The target is the CRISPR type IE-associated protein CasB/Cse2 from Bacillota, or possibly one domain of it: MTKQKKVSVSEVTRKILIKLSKQKDTSSGKALLARLRQSIGKPISETVVIWSVLFKDLPEEFLGRNGQPSNEEQAILTTLQLYALHQQSQSHSVLINREDKYQNIGYSLKQLRQGEDTTAIDRRFNVMITASSFEELVYHLRHLISLLKTKSPETKVDYAKLSEDLYWFLRDYQERVRLSWAREYYKRNVKGEKDAAK

The starting binder is a nanobody (VHH) of 121 residues: EVQLVESGGGTVQPGGSLRLSCEVSGTDFDVVSAGWDRQAPGKQRELVATITRGDRTNYADSVKGRFAISRDKDKNTVYLEMNNLKPEDTAVYYCDVDWGDLSTGDEWISWGQGTQVTVSS

Structure prediction before any mutation:
């Protein structure tokens, strides 16, 4: 019997994000991040330049077959697009890059639950996690990240962890991903509750 | 650890049928997805069929309508029903399984040794 351990999607994404973050203020880095933002929601044929850059950093086992992007490719590209959207016009890095602590997107999005009435933001979060398709999930997630950017600009996201969660969503583990995100989003922040409001 | 046992290969005449089985056994694992690949002599290995945890299936164009992948969750067994077999279907067929190790959290791919399918005329 032959077996092979799969390379972690989060590990690969972290390496790419470190490269992007280091060059984010250079002219070539700004151009690449702009291309990532502009590719959001476009057909794969319009993302060819992005894919050529990604192939340099992707393990061969992540590459798609039959002319279709793999789950790994889709999760990583989507994550880089959301990172590029979030990082735009921010002077500091929006990345959580610590290897010893993975925090899912629910942890970051709970920062939008500021104030007394969270009904509107909770409804938007619930619409996202009950999405029936990957495309619908990403559509709502993109808008929540945009809201995070404007309403809580100091909040960082563990985009490497996000790529892993999106990968498992694509692998038909949607219920596990939804629960894990909801658990963190609705978790009471006991230690930081008073200070986080200010 | 996971073990794969493939069976069901053999020799048939054109138009015949075969059913391949891939029995997955072990402790502390979860099958993420499974599939069948094939390799004919002198040709590249090609994807034949896949099945996801959600029972979504996908097929190579050359086998659509003739082959059906399925699984039995109780037996952890993946099947490939092959109908209306043609000489060009002659190949070694490999079961592949993506699985998660519940004790470590790692994801693995395992392949069987392959089973020969020969369609002779």
């Amino acid at each position: 019997m032959t077996k092979q351990k799969k390379v972690s999607v989060s590990e690969v994404t972290r390496k790419i994000l470190i490269k992007l973050s280091k060059q984010k203020d250079t002219s070539s880095g700004k151009a690449l991040l702009a291309r990532l933002r502009q590719s959001i929601g476009k057909p794969i044929s319009e993302t060819v330049v992005i894919w050529s850059v990604l192939f340099k950093d992707l393990p061969e086992e992540f590459l798609g077959r039959n002319g279709q992007p793999s789950n790994e490719e889709q999760a990583i590209l989507t994550t880089l697009q959301l990172y590029a959207l979030h990082q735009q016009s921010q002077s500091h890095s929006v990345l959580i890059n610590r290897e010893d602590k993975y925090q899912n997107i629910g942890y970051s999005l709970k920062q939008l639950r500021q104030g007394e009435d969270t009904t509107a933001i909770d409804r938007r979060f619930n619409v996202m996690i009950t999405a029936s398709s990957f495309e619908e999930l990403v559509y709502h997630l993109r808008h929540l990240i945009s809201l995070l950017k404007t309403k809580s600009p100091e909040t960082k996201v563990d985009y490497a962890k996000l790529s892993e969660d999106l990968y498992w969503f694509l692998r038909d583990y949607q219920e596990r991903v939804r629960l894990s995100w909801a658990r963190e989003y609705y978790k009471r922040n006991v230690k930081g509750e008073k200070d986080a409001a200010k | 650890e996971v073990q794969l046992v493939e069976s069901g290969g053999g020799t048939v005449q054109p138009g015949g049928s075969l059913r391949l089985s891939c029995e997955v056994s072990g402790t502390d694992f979860d099958v993420v997805s499974a599939g069948w690949d094939r390799q004919a002599p002198g040709k590249q290995r090609e994807l034949v069929a896949t099945i996801t945890r959600g029972d979504r299936t996908n097929y190579a164009d050359s086998v659509k309508g003739r082959f059906a992948i399925s699984r039995d969750k109780d037996k952890n067994t993946v099947y490939l029903e092959m109908n209306n077999l043609k000489p060009e279907d002659t190949a070694v067929y490999y079961c592949d399984v993506d699985w998660g190790d519940l004790s470590t959290g790692d994801e693995w791919i395992s392949w069987g040794q392959g089973t020969q399918v020969t369609v002779s005329s």

The site has two main parts. One is the target's lysine-rich N terminus, M1 to K6, where T2 to K5 form a strand. The other comprises the helical residues Y167, W168, R171, Y173, E175 and R176, together with D172 in a loop. E61, R65 and N66 complete the site. The nanobody's CDR3 and the framework just beyond it pair with the strand, while all three CDRs reach the helical patch. Numbering is sequential along each chain and follows no antibody scheme.

All structures and binding effects described here are computed, not measured. Each step is made on the current lead, initially the starting binder, and compared with it.

The first step, D to R at position 98 in CDR3, is expected to give a much weaker binder. The aspartate forms salt bridges with the target's K6 and R171, whereas the variant cannot be placed on the target with confidence. An arginine would bring positive charge to two groups that are already positive, probably turning attraction into repulsion.

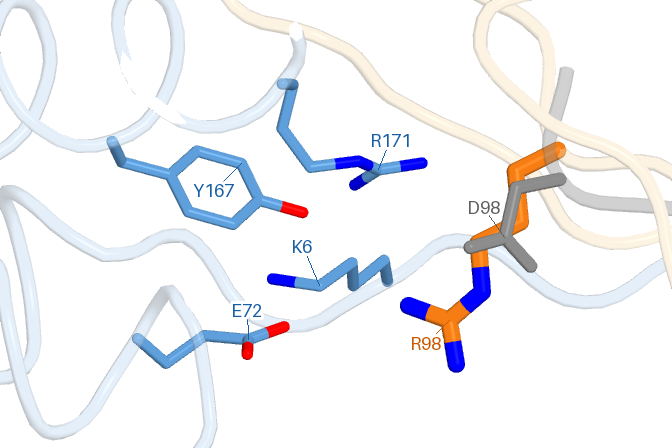
D to R at position 98 near the target's K6, Y167 and R171, with the old side chain gray, the new one orange and target residues blue. In every panel, a dashed line is a polar contact in that particular model; the discussion ignores those that don't recur across predictions.

R to D at position 53 in CDR2 is far inferior by the score. The arginine lies against the target's Y173, although it also sits near the like-charged R176. With aspartate, no reliable complex emerges. The long side chain's contact with the ring may outweigh the repulsion, and an acid could be unwelcome near the target's D172 and E175.

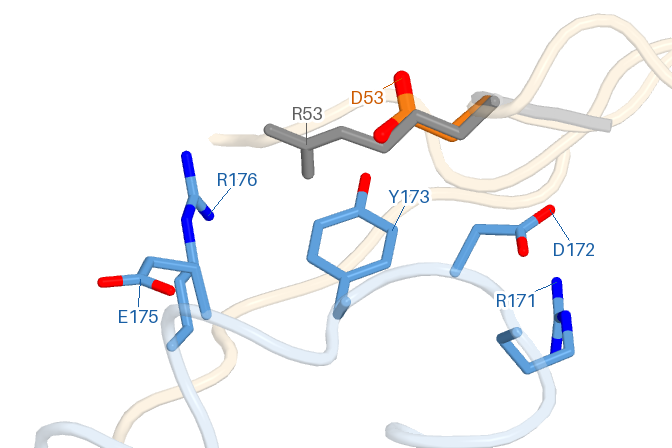
R to D at position 53, with the target's R171, D172, Y173, E175 and R176.

E to M at position 107 in CDR3 is expected to hurt. This glutamate links both parts of the target site: it pairs its backbone with K6, rests against K6, Y167 and W168, forms salt bridges with K6 and R171, and hydrogen bonds to Y167. The variant's placement is uncertain. Methionine offers similar length without the carboxylate, which suggests that the polar bonds matter.

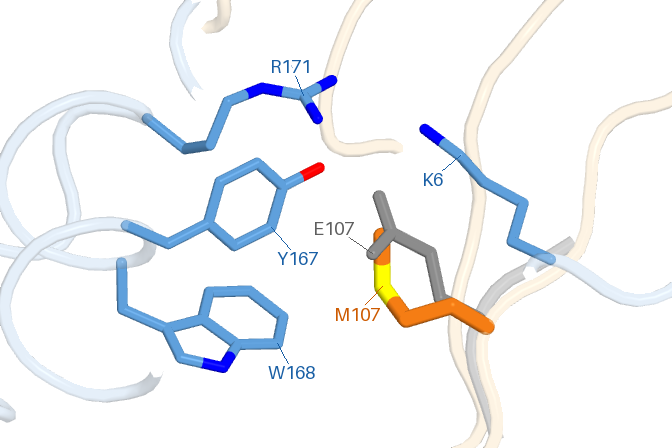
E to M at position 107, with the target's K6, Y167, W168 and R171.

The next step combines D to L at position 30 in CDR1 with R to K at position 56 in CDR2, and a much weaker binder is expected. In the current lead, D30 hydrogen bonds to the target's Y173 and R56 forms a salt bridge with the target's D172. Leucine cannot make the former bond, while lysine at least keeps the charge for the latter. With two swaps and no dependable model of the complex, the loss cannot be assigned to either.

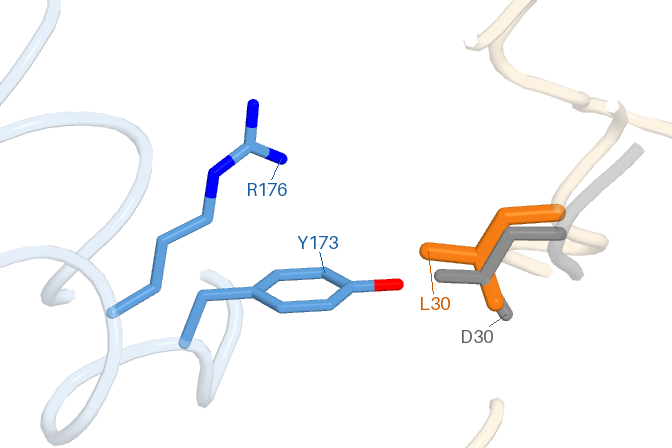
D to L at position 30, with the target's Y173 and R176.

S to G at position 33 in CDR1 is expected to hurt badly. The serine hydrogen bonds to the target's R171, and the glycine variant finds no convincing binding position. Removing the hydroxyl and loosening the backbone could both contribute.

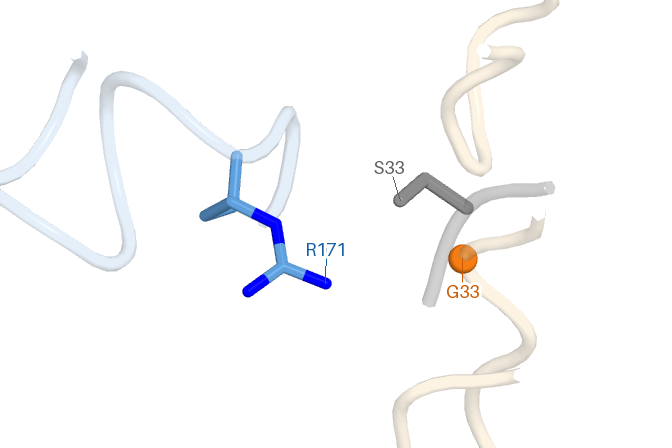
S to G at position 33, with the target's R171.

With D to L at position 98, the design is far inferior by the score. Leucine cannot replace the salt bridges to the target's K6 and R171, and the complex is again uncertain. Since a neutral residue fares poorly as well as a positive one, the position appears to need the negative charge itself.

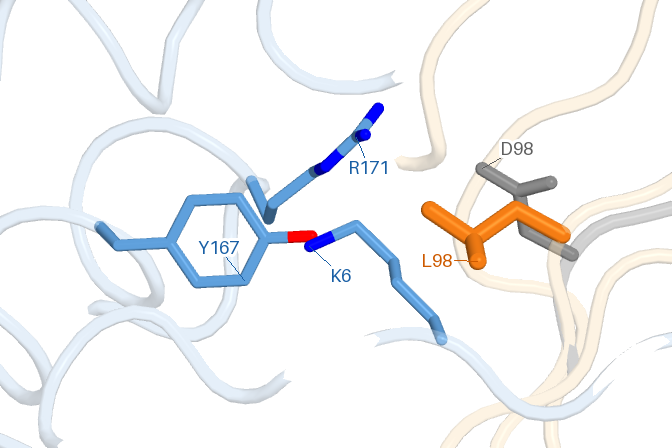
D to L at position 98, with the target's K6, Y167 and R171.

W to T at position 108 in CDR3 yields what is expected to be a much weaker binder. The tryptophan spreads across K3, Q4 and K5 of the target strand, whereas the threonine variant has no trustworthy placement. A broad ring can cover the aliphatic stems of these polar residues, and threonine is probably too small to do so. None of the swaps so far is kept.

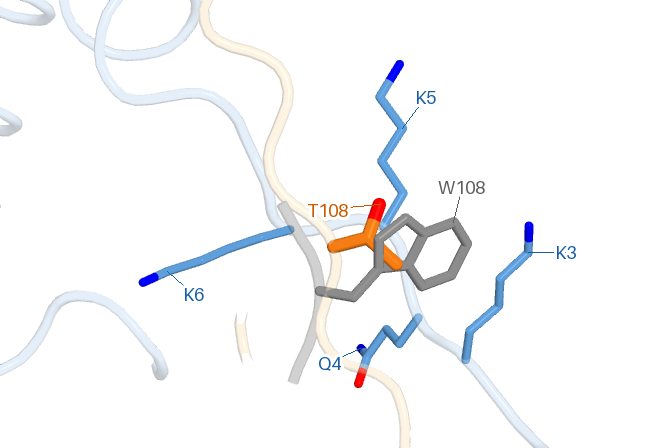
W to T at position 108, with the target's K3, Q4, K5 and K6.

D to E at position 30 is expected to help, and this design becomes the current lead. Glutamate keeps the hydrogen bond to the target's Y173, and its extra methylene lets it lie against that residue and reach R176 for a salt bridge. Elsewhere, the binder's E107 stops resting on the target's Y167. The longer reach may account for the gain in this background.

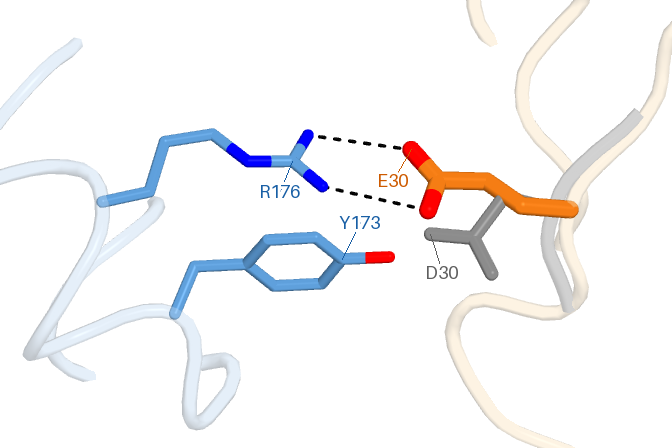
D to E at position 30, with the target's Y173 and R176.

S to N at position 110 in CDR3 is far inferior by the score and is dropped. Serine only grazes the target's T2 and K3, while asparagine presses against K3. The binder's W99 also gains contact with K3 as W111 loses it, L4 meets the target's M1, and R53 bonds to the backbone of the target's D172. These mostly added contacts do not explain the decline, though a larger residue may crowd the paired strands.

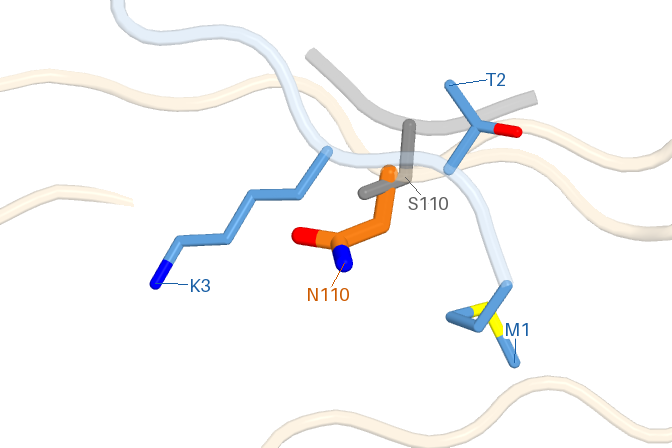
S to N at position 110, with the target's M1, T2 and K3.

G to I at position 100 in CDR3 is expected to make a stronger binder and is carried forward. Glycine has no lasting contact with the target, whereas isoleucine sits against W168. The likely benefit is that a branched hydrocarbon now covers aromatic surface that glycine left unused.

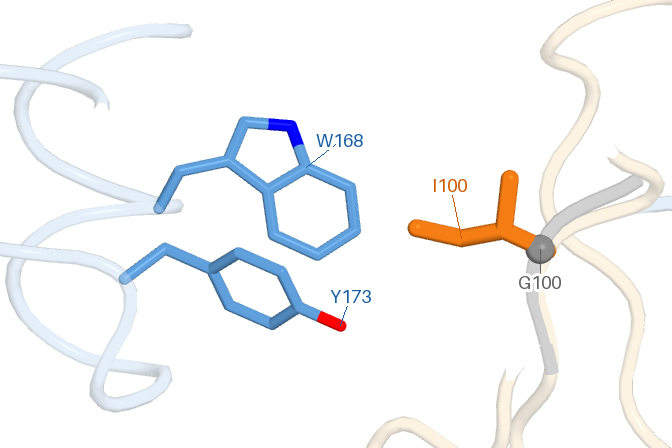
G to I at position 100, with the target's W168 and Y173.

Together, A to L at position 34 in CDR1 and T to S at position 52 in CDR2 are superior by the score, and both enter the current lead. Neither residue at position 34 keeps contact with the target, and serine preserves threonine's hydrogen bond to the target's D172. The binder's R53 gains a salt bridge with the target's E175. A small adjustment of the loops could be responsible, but neither swap can be credited alone.

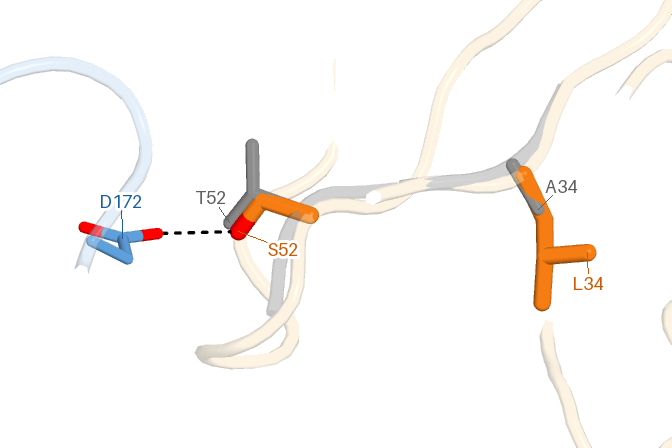
T to S at position 52 and A to L at position 34, with the target's D172.

S to G at position 110 is expected to help and is retained. Like serine, glycine only brushes the target's N terminus, and the changes occur around it. The binder's V2 and W99 now lie against the target's M1, and I109 takes up the contact with Q4 that W111 gives up. Taken with the asparagine result, this suggests that less bulk here lets the neighbours settle against the strand.

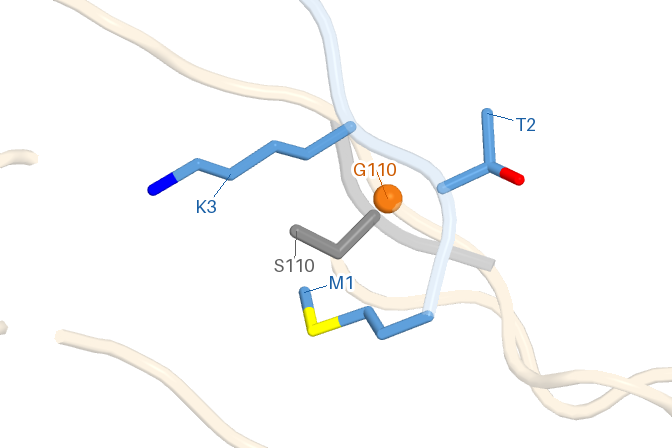
S to G at position 110, with the target's M1, T2 and K3.

E to D at position 30, a return to the original residue, leaves the score about the same, so glutamate stays. Aspartate keeps the hydrogen bond to the target's Y173 but loses the close packing and the salt bridge with R176. Those extra contacts therefore seem dispensable in this background, where either acid serves.

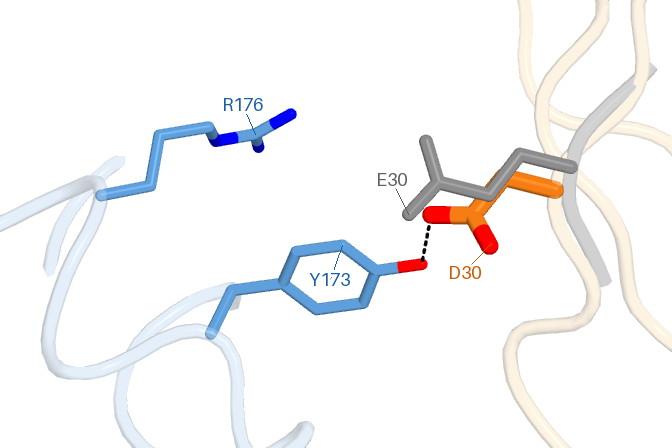
E to D at position 30, with the target's Y173 and R176.

R to N at position 56 is expected neither to help nor to hurt, and the arginine remains. Its salt bridge with the target's D172 gives way to a hydrogen bond from asparagine. A neutral donor appears sufficient, perhaps because the binder's S52 and G54 also hold that aspartate.

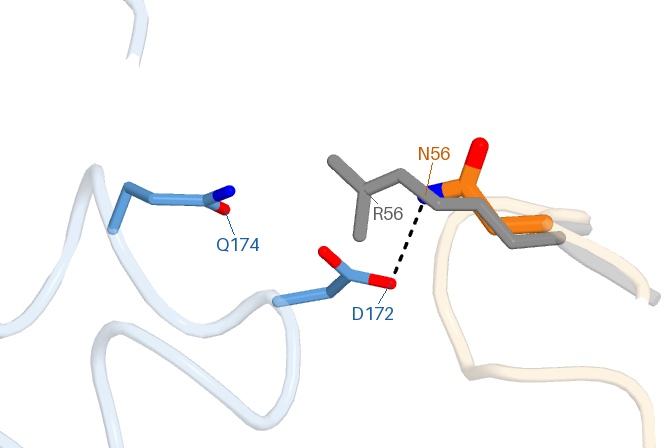
R to N at position 56, with the target's D172 and Q174.

A weaker binder is expected from E to K at position 30, which is not adopted. Lysine hardly reaches the target's Y173, giving up glutamate's hydrogen bond and packing there as well as the salt bridge with R176. The binder's R53 is no longer near R176, but that relief does not compensate. The position seems to favor an acid that can bond to the tyrosine.

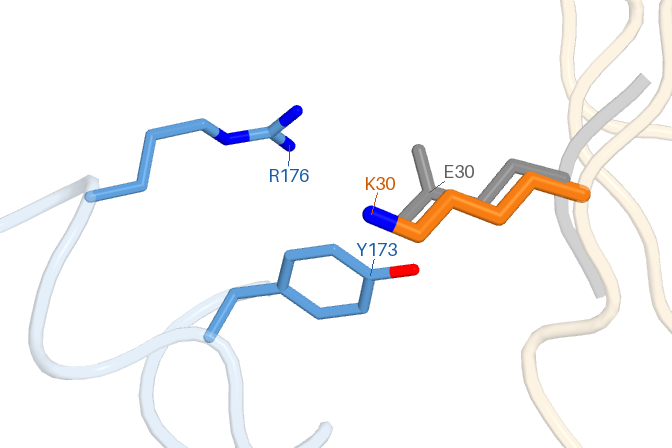
E to K at position 30, with the target's Y173 and R176.

R to T at position 53 is inferior by the score and is set aside. By now the arginine bonds to the backbone of the target's D172, lies against Y173 and pairs with E175, whereas threonine merely skims R171 and D172. Both short replacements have fared poorly, so arginine's reach and charge appear to be worth its proximity to R176.

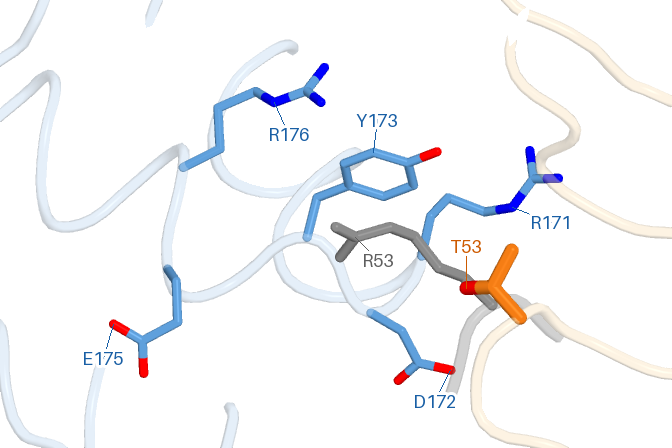
R to T at position 53, with the target's R171, D172, Y173, E175 and R176.

V to E at position 31 in CDR1 is expected to hurt severely, and valine is kept. Valine has only a faint contact with the target's Y173, while glutamate makes a backbone hydrogen bond to it and a salt bridge with R176. The binder's D98 also regains its salt bridge with the target's K6. However, the neighbouring E30 loses all its contacts with Y173 and R176. The adjacent acids seem to compete for the same partners, possibly distorting the loop.

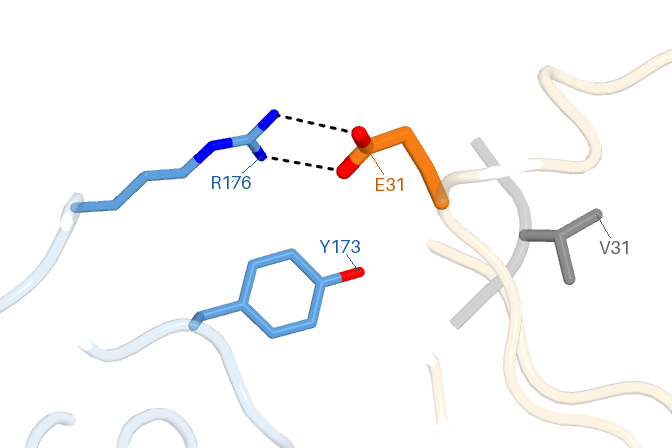
V to E at position 31, with the target's Y173 and R176.

Y to H at position 59 in CDR2 makes no appreciable difference to the score, and the current lead stands. Neither ring has a persistent contact with the target, which fits the neutral result.

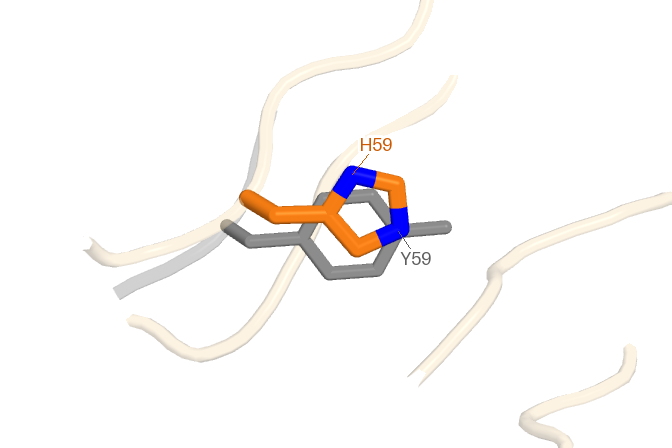
Y to H at position 59, with no target residue close enough to be drawn.

The best design overall carries five swaps: D to E at position 30, A to L at position 34, T to S at position 52, G to I at position 100 and S to G at position 110. It is expected to be a much stronger binder than the start, and its interface is predicted with confidence.

Its sequence is: EVQLVESGGGTVQPGGSLRLSCEVSGTDFEVVSLGWDRQAPGKQRELVATISRGDRTNYADSVKGRFAISRDKDKNTVYLEMNNLKPEDTAVYYCDVDWIDLSTGDEWIGWGQGTQVTVSS

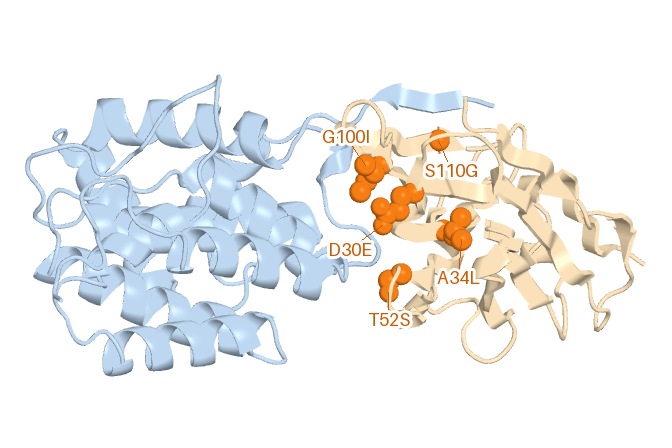
The whole final complex, with the target pale blue, the binder pale orange and the side chains that differ from the start as orange spheres.

The predictions favor a binder that meets the target's K6 and R171 with acids at positions 98 and 107, supported by a serine at position 33 that bonds to R171. Along the target's N-terminal strand, they favor backbone pairing through binder positions 107, 109 and 111, a broad aromatic side chain at 108 and minimal bulk at 110. The target's W168 and Y173 are well served by hydrophobic residues such as the binder's V32 and I100. Around the target's D172 to R176, the preferred arrangement is an acid at position 30, arginine at 53 and hydrogen-bonding side chains at 52 and 56, the last of which need not be charged.

The swaps to avoid, on these predictions, are those that remove the acids at 98 or 107, shrink the side chains at 33, 53 or 108, enlarge the one at 110, reverse the charge at 30 or place a second acid beside it at 31.